Redesigning a minibinder against a putative restriction endonuclease domain

We start with an 82-residue minibinder that the calculation cannot place with confidence on its target, a putative restriction endonuclease domain-containing protein from Ktedonobacter sp. None of these binders has been made or tested, and every structure and binding effect is a prediction.

Target sequence: MTLPDHSIIGNNIGRILGNLLQGRRCIVYNSDLYVELSDNYRVCPDATVSCDPRDRRSQDAIRYPCLVVEVLSPTTEARDRGKKSLHYRSCPTIQEYLLINADSPIIEVFRREKKGFWALYTLGRDDIIELPNLEIHFPVAEVYQNTSFEDE

Starting binder: MIKEQILELIKEVWENATIISATDDSKENEWSYRVDYNGEIIDVKVILKEDEDGLKDLHLIYKDPKTGKTITYIKPLPLKLN

Each step makes replacements in the baseline, the best design so far, and is compared with it. Residues belong to the binder unless labeled as the target's.

Step 1. We begin with T70V and I74M, both in strand 5, and the calculation has no real preference, so the baseline stays. We do get a pose: Met74 lies against target Arg89, Phe110, Trp118 and Leu120, and makes a backbone hydrogen bond with that tryptophan. Val70 finds no consistent partner.

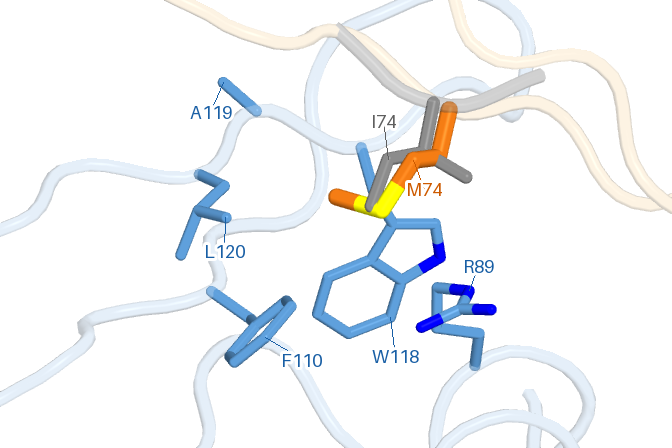
I74M near target Arg89, Phe110, Trp118, Ala119 and Leu120, with the old side chain gray, the new one orange and target residues blue. Dashes in these pictures mark polar contacts in a single prediction; the text goes by what most predictions agree on, which may be fewer bonds.

Step 2. D53E, in a loop, together with I74H is disfavored by the calculation. Neither this variant nor the baseline docks convincingly, so contacts cannot tell us why.

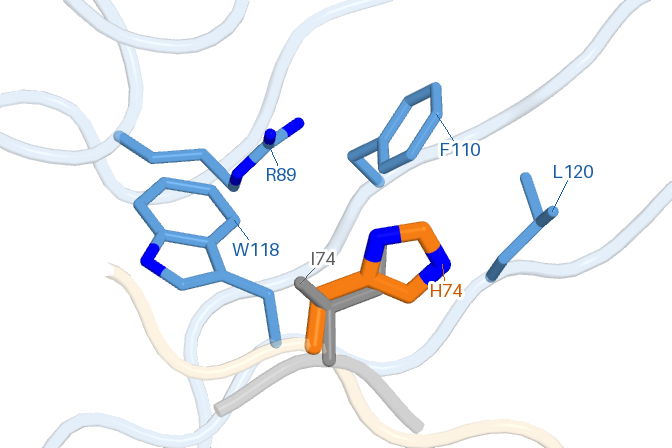
I74H with target Arg89, Phe110, Trp118 and Leu120.

Step 3. Next come I71L and K75Q, in strand 5, and the result is about even. One reshapes a hydrophobic side chain and the other removes a charge, but the placement remains uncertain. We keep neither.

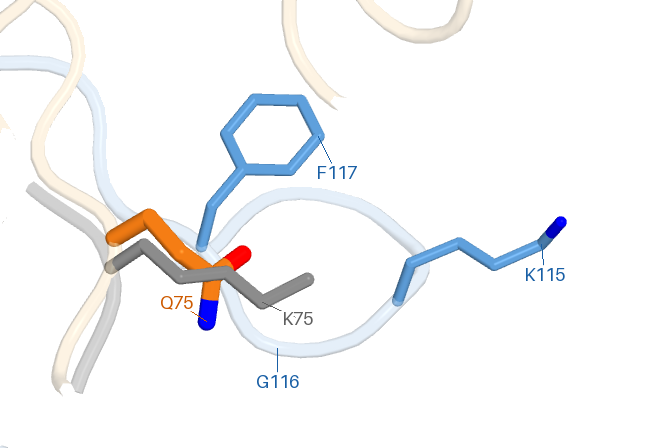
K75Q beside target Lys115, Gly116 and Phe117.

Step 4. E12V in helix 1 and T72A in strand 5 are neither favored nor disfavored. Two polar side chains become nonpolar, still without a reliable pose, and we remain with the starting sequence.

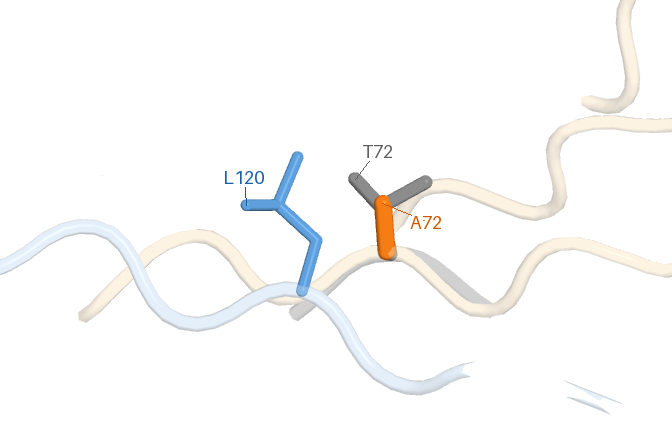
T72A near target Leu120.

Step 5. The calculation favors E12D with D25L, and this pair becomes the baseline. The binder now has a defined seat, with Asp12 resting against target Lys115 and Phe117. The shorter acid may suit that spot beside a positive charge. Leu25, in a loop, makes no lasting contact, though we cannot rule out an indirect contribution.

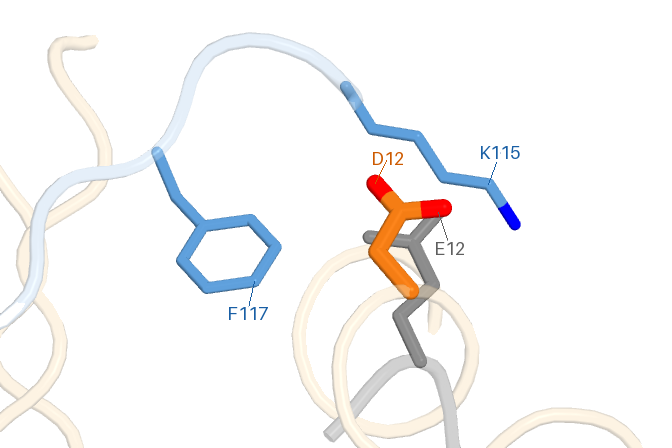
E12D with target Lys115 and Phe117.

Step 6. V13T, T72I and L81V together are strongly disfavored, and the pose dissolves. In the baseline, Val13 touches target Phe117, Thr72 pairs its backbone with target Leu120, and loop residue Leu81 has no regular partner. A hydroxyl may be unwelcome against the aromatic ring, but any of the three could be responsible.

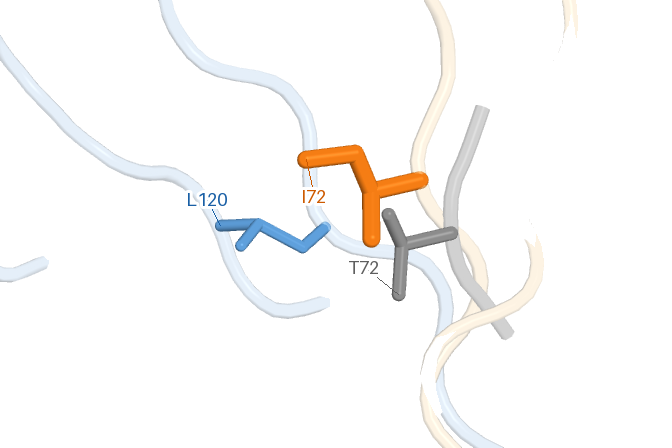
T72I beside target Leu120.

Step 7. Now T72I comes with P76L, and the calculation strongly favors the pair, which we carry forward. Like the threonine, Ile72 lies against target Leu120 and hydrogen bonds to its backbone, but it offers a wholly nonpolar surface. Pro76 grazed target Gly116, whereas Leu76 grazes target Leu86, and Ile71 gains contact with target Tyr121. Removing proline may also let the strand settle. The credit is shared, but T72I alone now seems an unlikely cause of the previous setback.

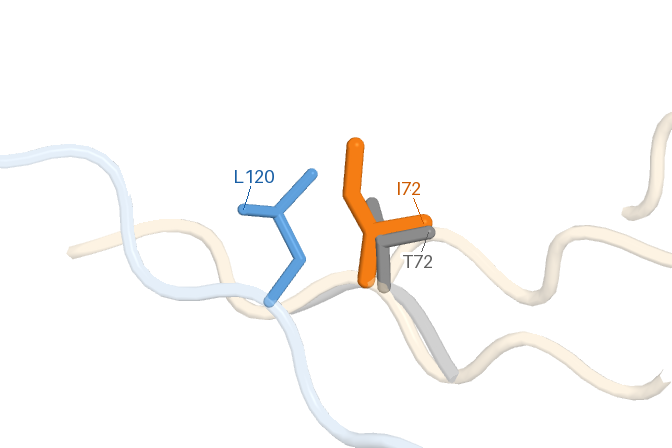
The T72I replacement and target Leu120.

Step 8. With K69L and K75M, both in strand 5, we get a heavily disfavored design. Position 69 trades its salt bridge with target Asp127 for contact with target Leu123, and Asp57 loses its bridge to target Arg89. Met75 sits more closely against target Gly116 and Phe117 than lysine did, and Asp12 gains a bridge to target Lys115. Those gains apparently cannot make up for the lost charge pairs.

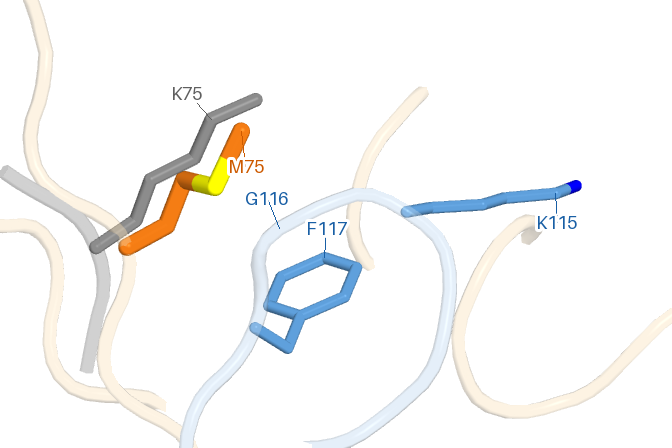
K75M near target Lys115, Gly116 and Phe117.

Step 9. Shrinking two helix 1 residues, through L9A and D12S, is disfavored. Both still reach target Phe117, but position 12 no longer touches target Lys115. Lys75 picks up a hydrogen bond to that lysine's backbone and a closer contact with the phenylalanine. The cost may lie in thinner coverage of the ring or in the missing negative charge.

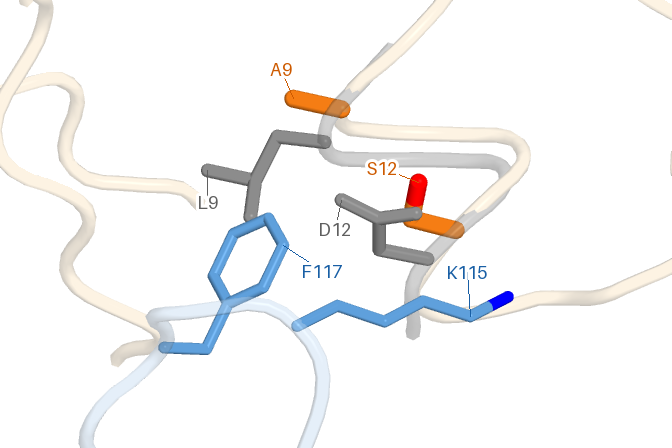
D12S and L9A with target Lys115 and Phe117.

Step 10. K11N and L76G make little difference to the calculation, and the baseline stands. Lys11, in helix 1, only brushed target Lys115, as Leu76 did target Leu86, and neither replacement holds a contact. So the leucine side chain seems dispensable here, hinting that step 7 owed more to Ile72 or to losing proline.

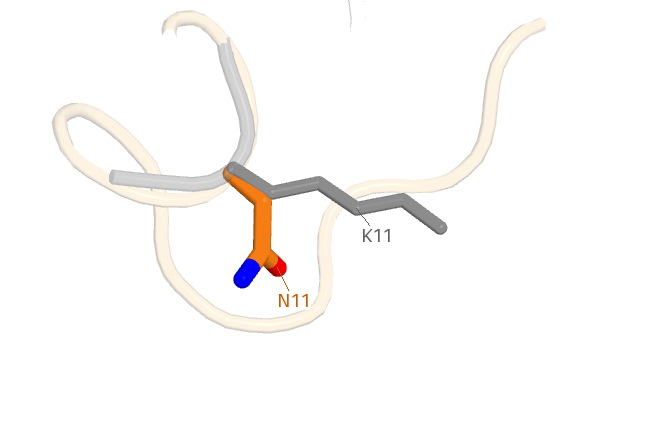
K11N, with no target residue close enough to be drawn.

Step 11. Two large aromatic replacements, V13Y and L76W, are strongly disfavored. Tyr13 still meets target Phe117 and Trp76 leans on target Arg89, but the whole binder shifts. Asp12 exchanges its packing against target Lys115 and Phe117 for a hydrogen bond involving backbone, and Lys69 loses target Asp127. New contacts from Tyr73 and Lys75 do not compensate. Probably one or both rings are too bulky for the original seat.

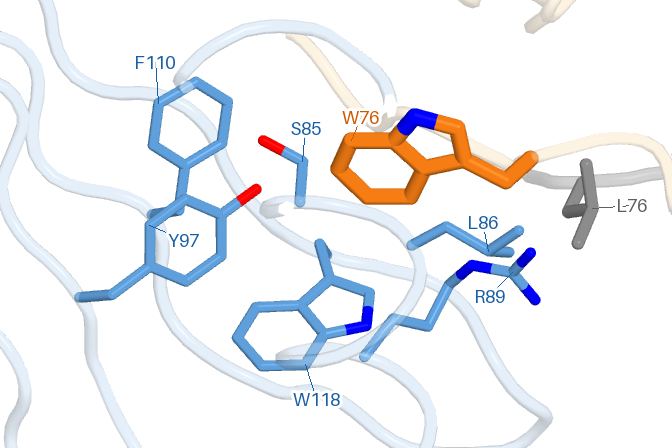
L76W among target Ser85, Leu86, Arg89, Tyr97, Phe110 and Trp118.

Step 12. E52D, L55N and K75R are favored by the calculation, giving us a new baseline. Where Lys75 only skimmed target Gly116 and Phe117, Arg75 hydrogen bonds to the backbone of target Lys115 and Gly116. Arginine's several donors suit such a loop. Asn55, in strand 4, sits more firmly against target Leu86 than leucine did, and Leu76 closes in too. Loop position 52 remains without a partner. We cannot divide the credit among the three.

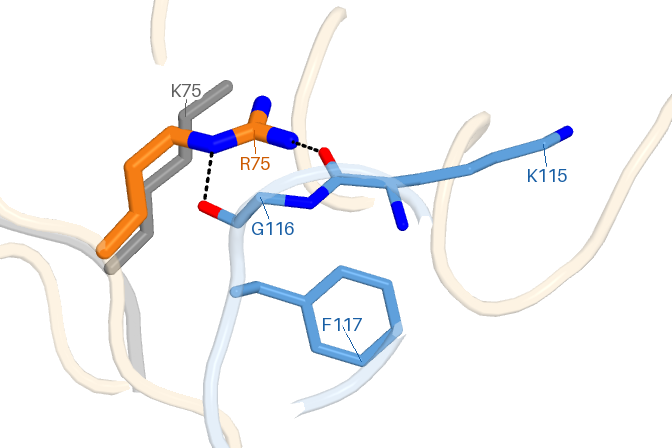
K75R with target Lys115, Gly116 and Phe117.

Step 13. For L9F with V44L, the verdict is essentially a tie, so neither is kept. Phe9 takes over leucine's contact with target Phe117, and position 44, in strand 3, stays out of the interface. Glu15 loses a salt bridge with target Lys115, and Arg75 its bond to target Gly116, with little net effect.

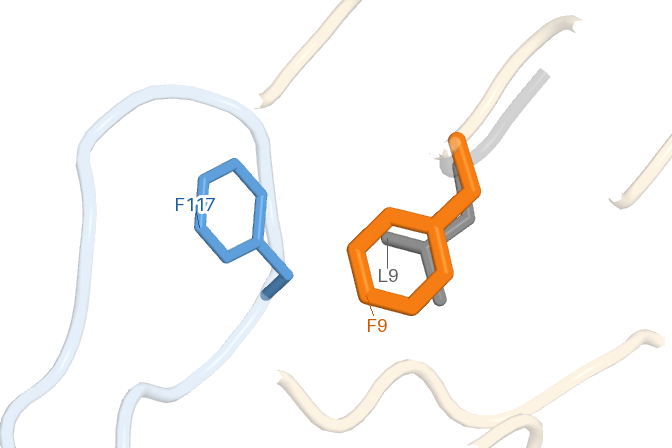
L9F beside target Phe117.

Step 14. The calculation disfavors T70R combined with L76V. Arg70 only skirts target Leu120 and Thr122, as threonine did, and Val76 keeps the contact with target Leu86. The contacts leave this outcome unexplained.

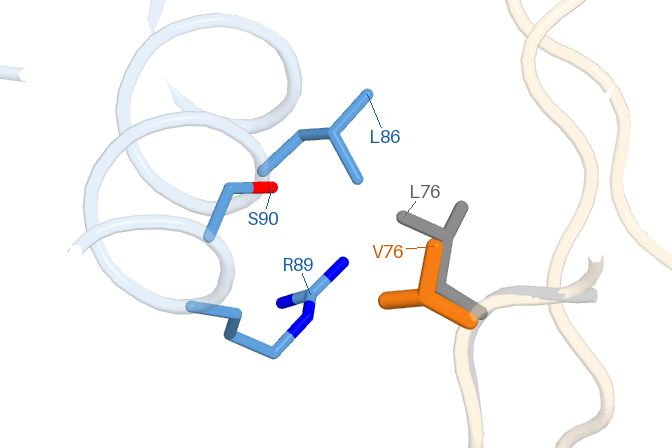
L76V near target Leu86, Arg89 and Ser90.

Step 15. L9F returns with W14F in a loop and S21E in strand 1, and the trio is sharply disfavored. Phe9 again meets target Phe117, which Arg75 now touches and Asp12 leaves. Two salt bridges disappear, Asp53 to target Lys83 and Lys69 to target Asp127. Since L9F was tolerated earlier, suspicion falls on the other two. Neither position has a persistent target contact, so they may act through the binder's fold.

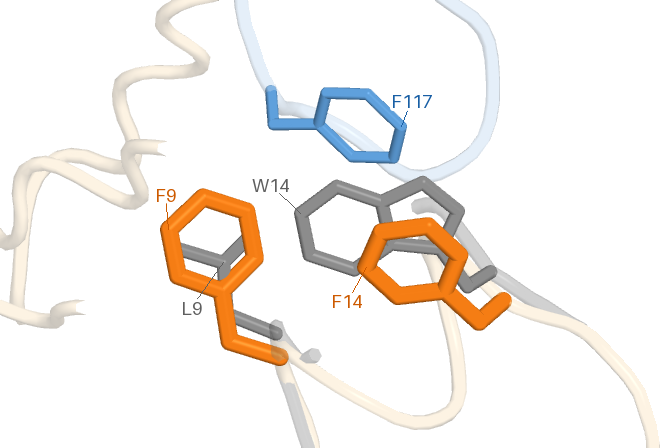
L9F and W14F, with target Phe117.

Step 16. The combination V13I, N55D and L76A is disfavored. Ile13 maintains contact with target Phe117, but positions 55 and 76 both let go of target Leu86. The salt bridge to target Lys115 passes from Glu15 to Asp12, and Arg75 swaps its bond to target Gly116 for packing against that glycine and target Phe117. Since glycine was tolerated at 76 in an earlier baseline, the new charge at 55 is a plausible cause, though it is not isolated.

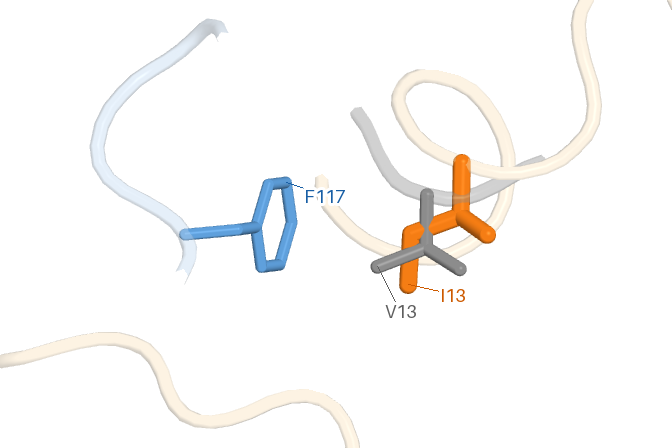
V13I beside target Phe117.

The best design is therefore that of step 12, carrying E12D, D25L, E52D, L55N, T72I, K75R and P76L. It is strongly favored over the start, and its interface is predicted with confidence.

Final binder: MIKEQILELIKDVWENATIISATDLSKENEWSYRVDYNGEIIDVKVILKEDDDGNKDLHLIYKDPKTGKTIIYIRLLPLKLN

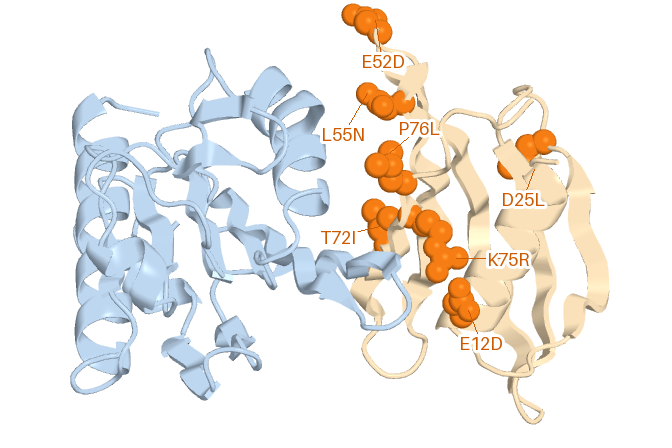
The final complex, with the target pale blue, the binder pale orange and side chains that differ from the start as orange spheres.

So what does this target want? The predictions favor a binder strand paired with a target strand, through backbone hydrogen bonds from Ile72 to target Leu120 and from Ile74 to target Trp118. Hydrophobic side chains line this pairing: Ile71 meets target Tyr121, Ile72 target Leu120, Tyr73 target Phe117 and Ala119, and Ile74 target Phe110.

Helix 1 covers target Phe117 with aliphatic residues at 9 and 13 and a short acid at 12, although phenylalanine is tolerated at 9. Arginine at 75 supplies hydrogen bonds to the target's loop backbone, while neutral Asn55 and Leu76 rest against target Leu86.

Around this core, the predictions favor complementary charges: Lys69 with target Asp127, Asp53 with target Lys83, Asp57 with target Arg89 and, apparently less critically, Glu15 with target Lys115. Every strongly disfavored variant loses either the Lys69 bridge or the pose itself.

The predictions argue against swapping the positive charges at 69 and 75 for hydrophobic groups, trimming 9 and 12 together, or crowding 13 and 76 with large rings. They also suggest caution with an acid at 55 and with changes at 14 and 21. Because the replacements come in groups, each of these warnings is an inference from a combination.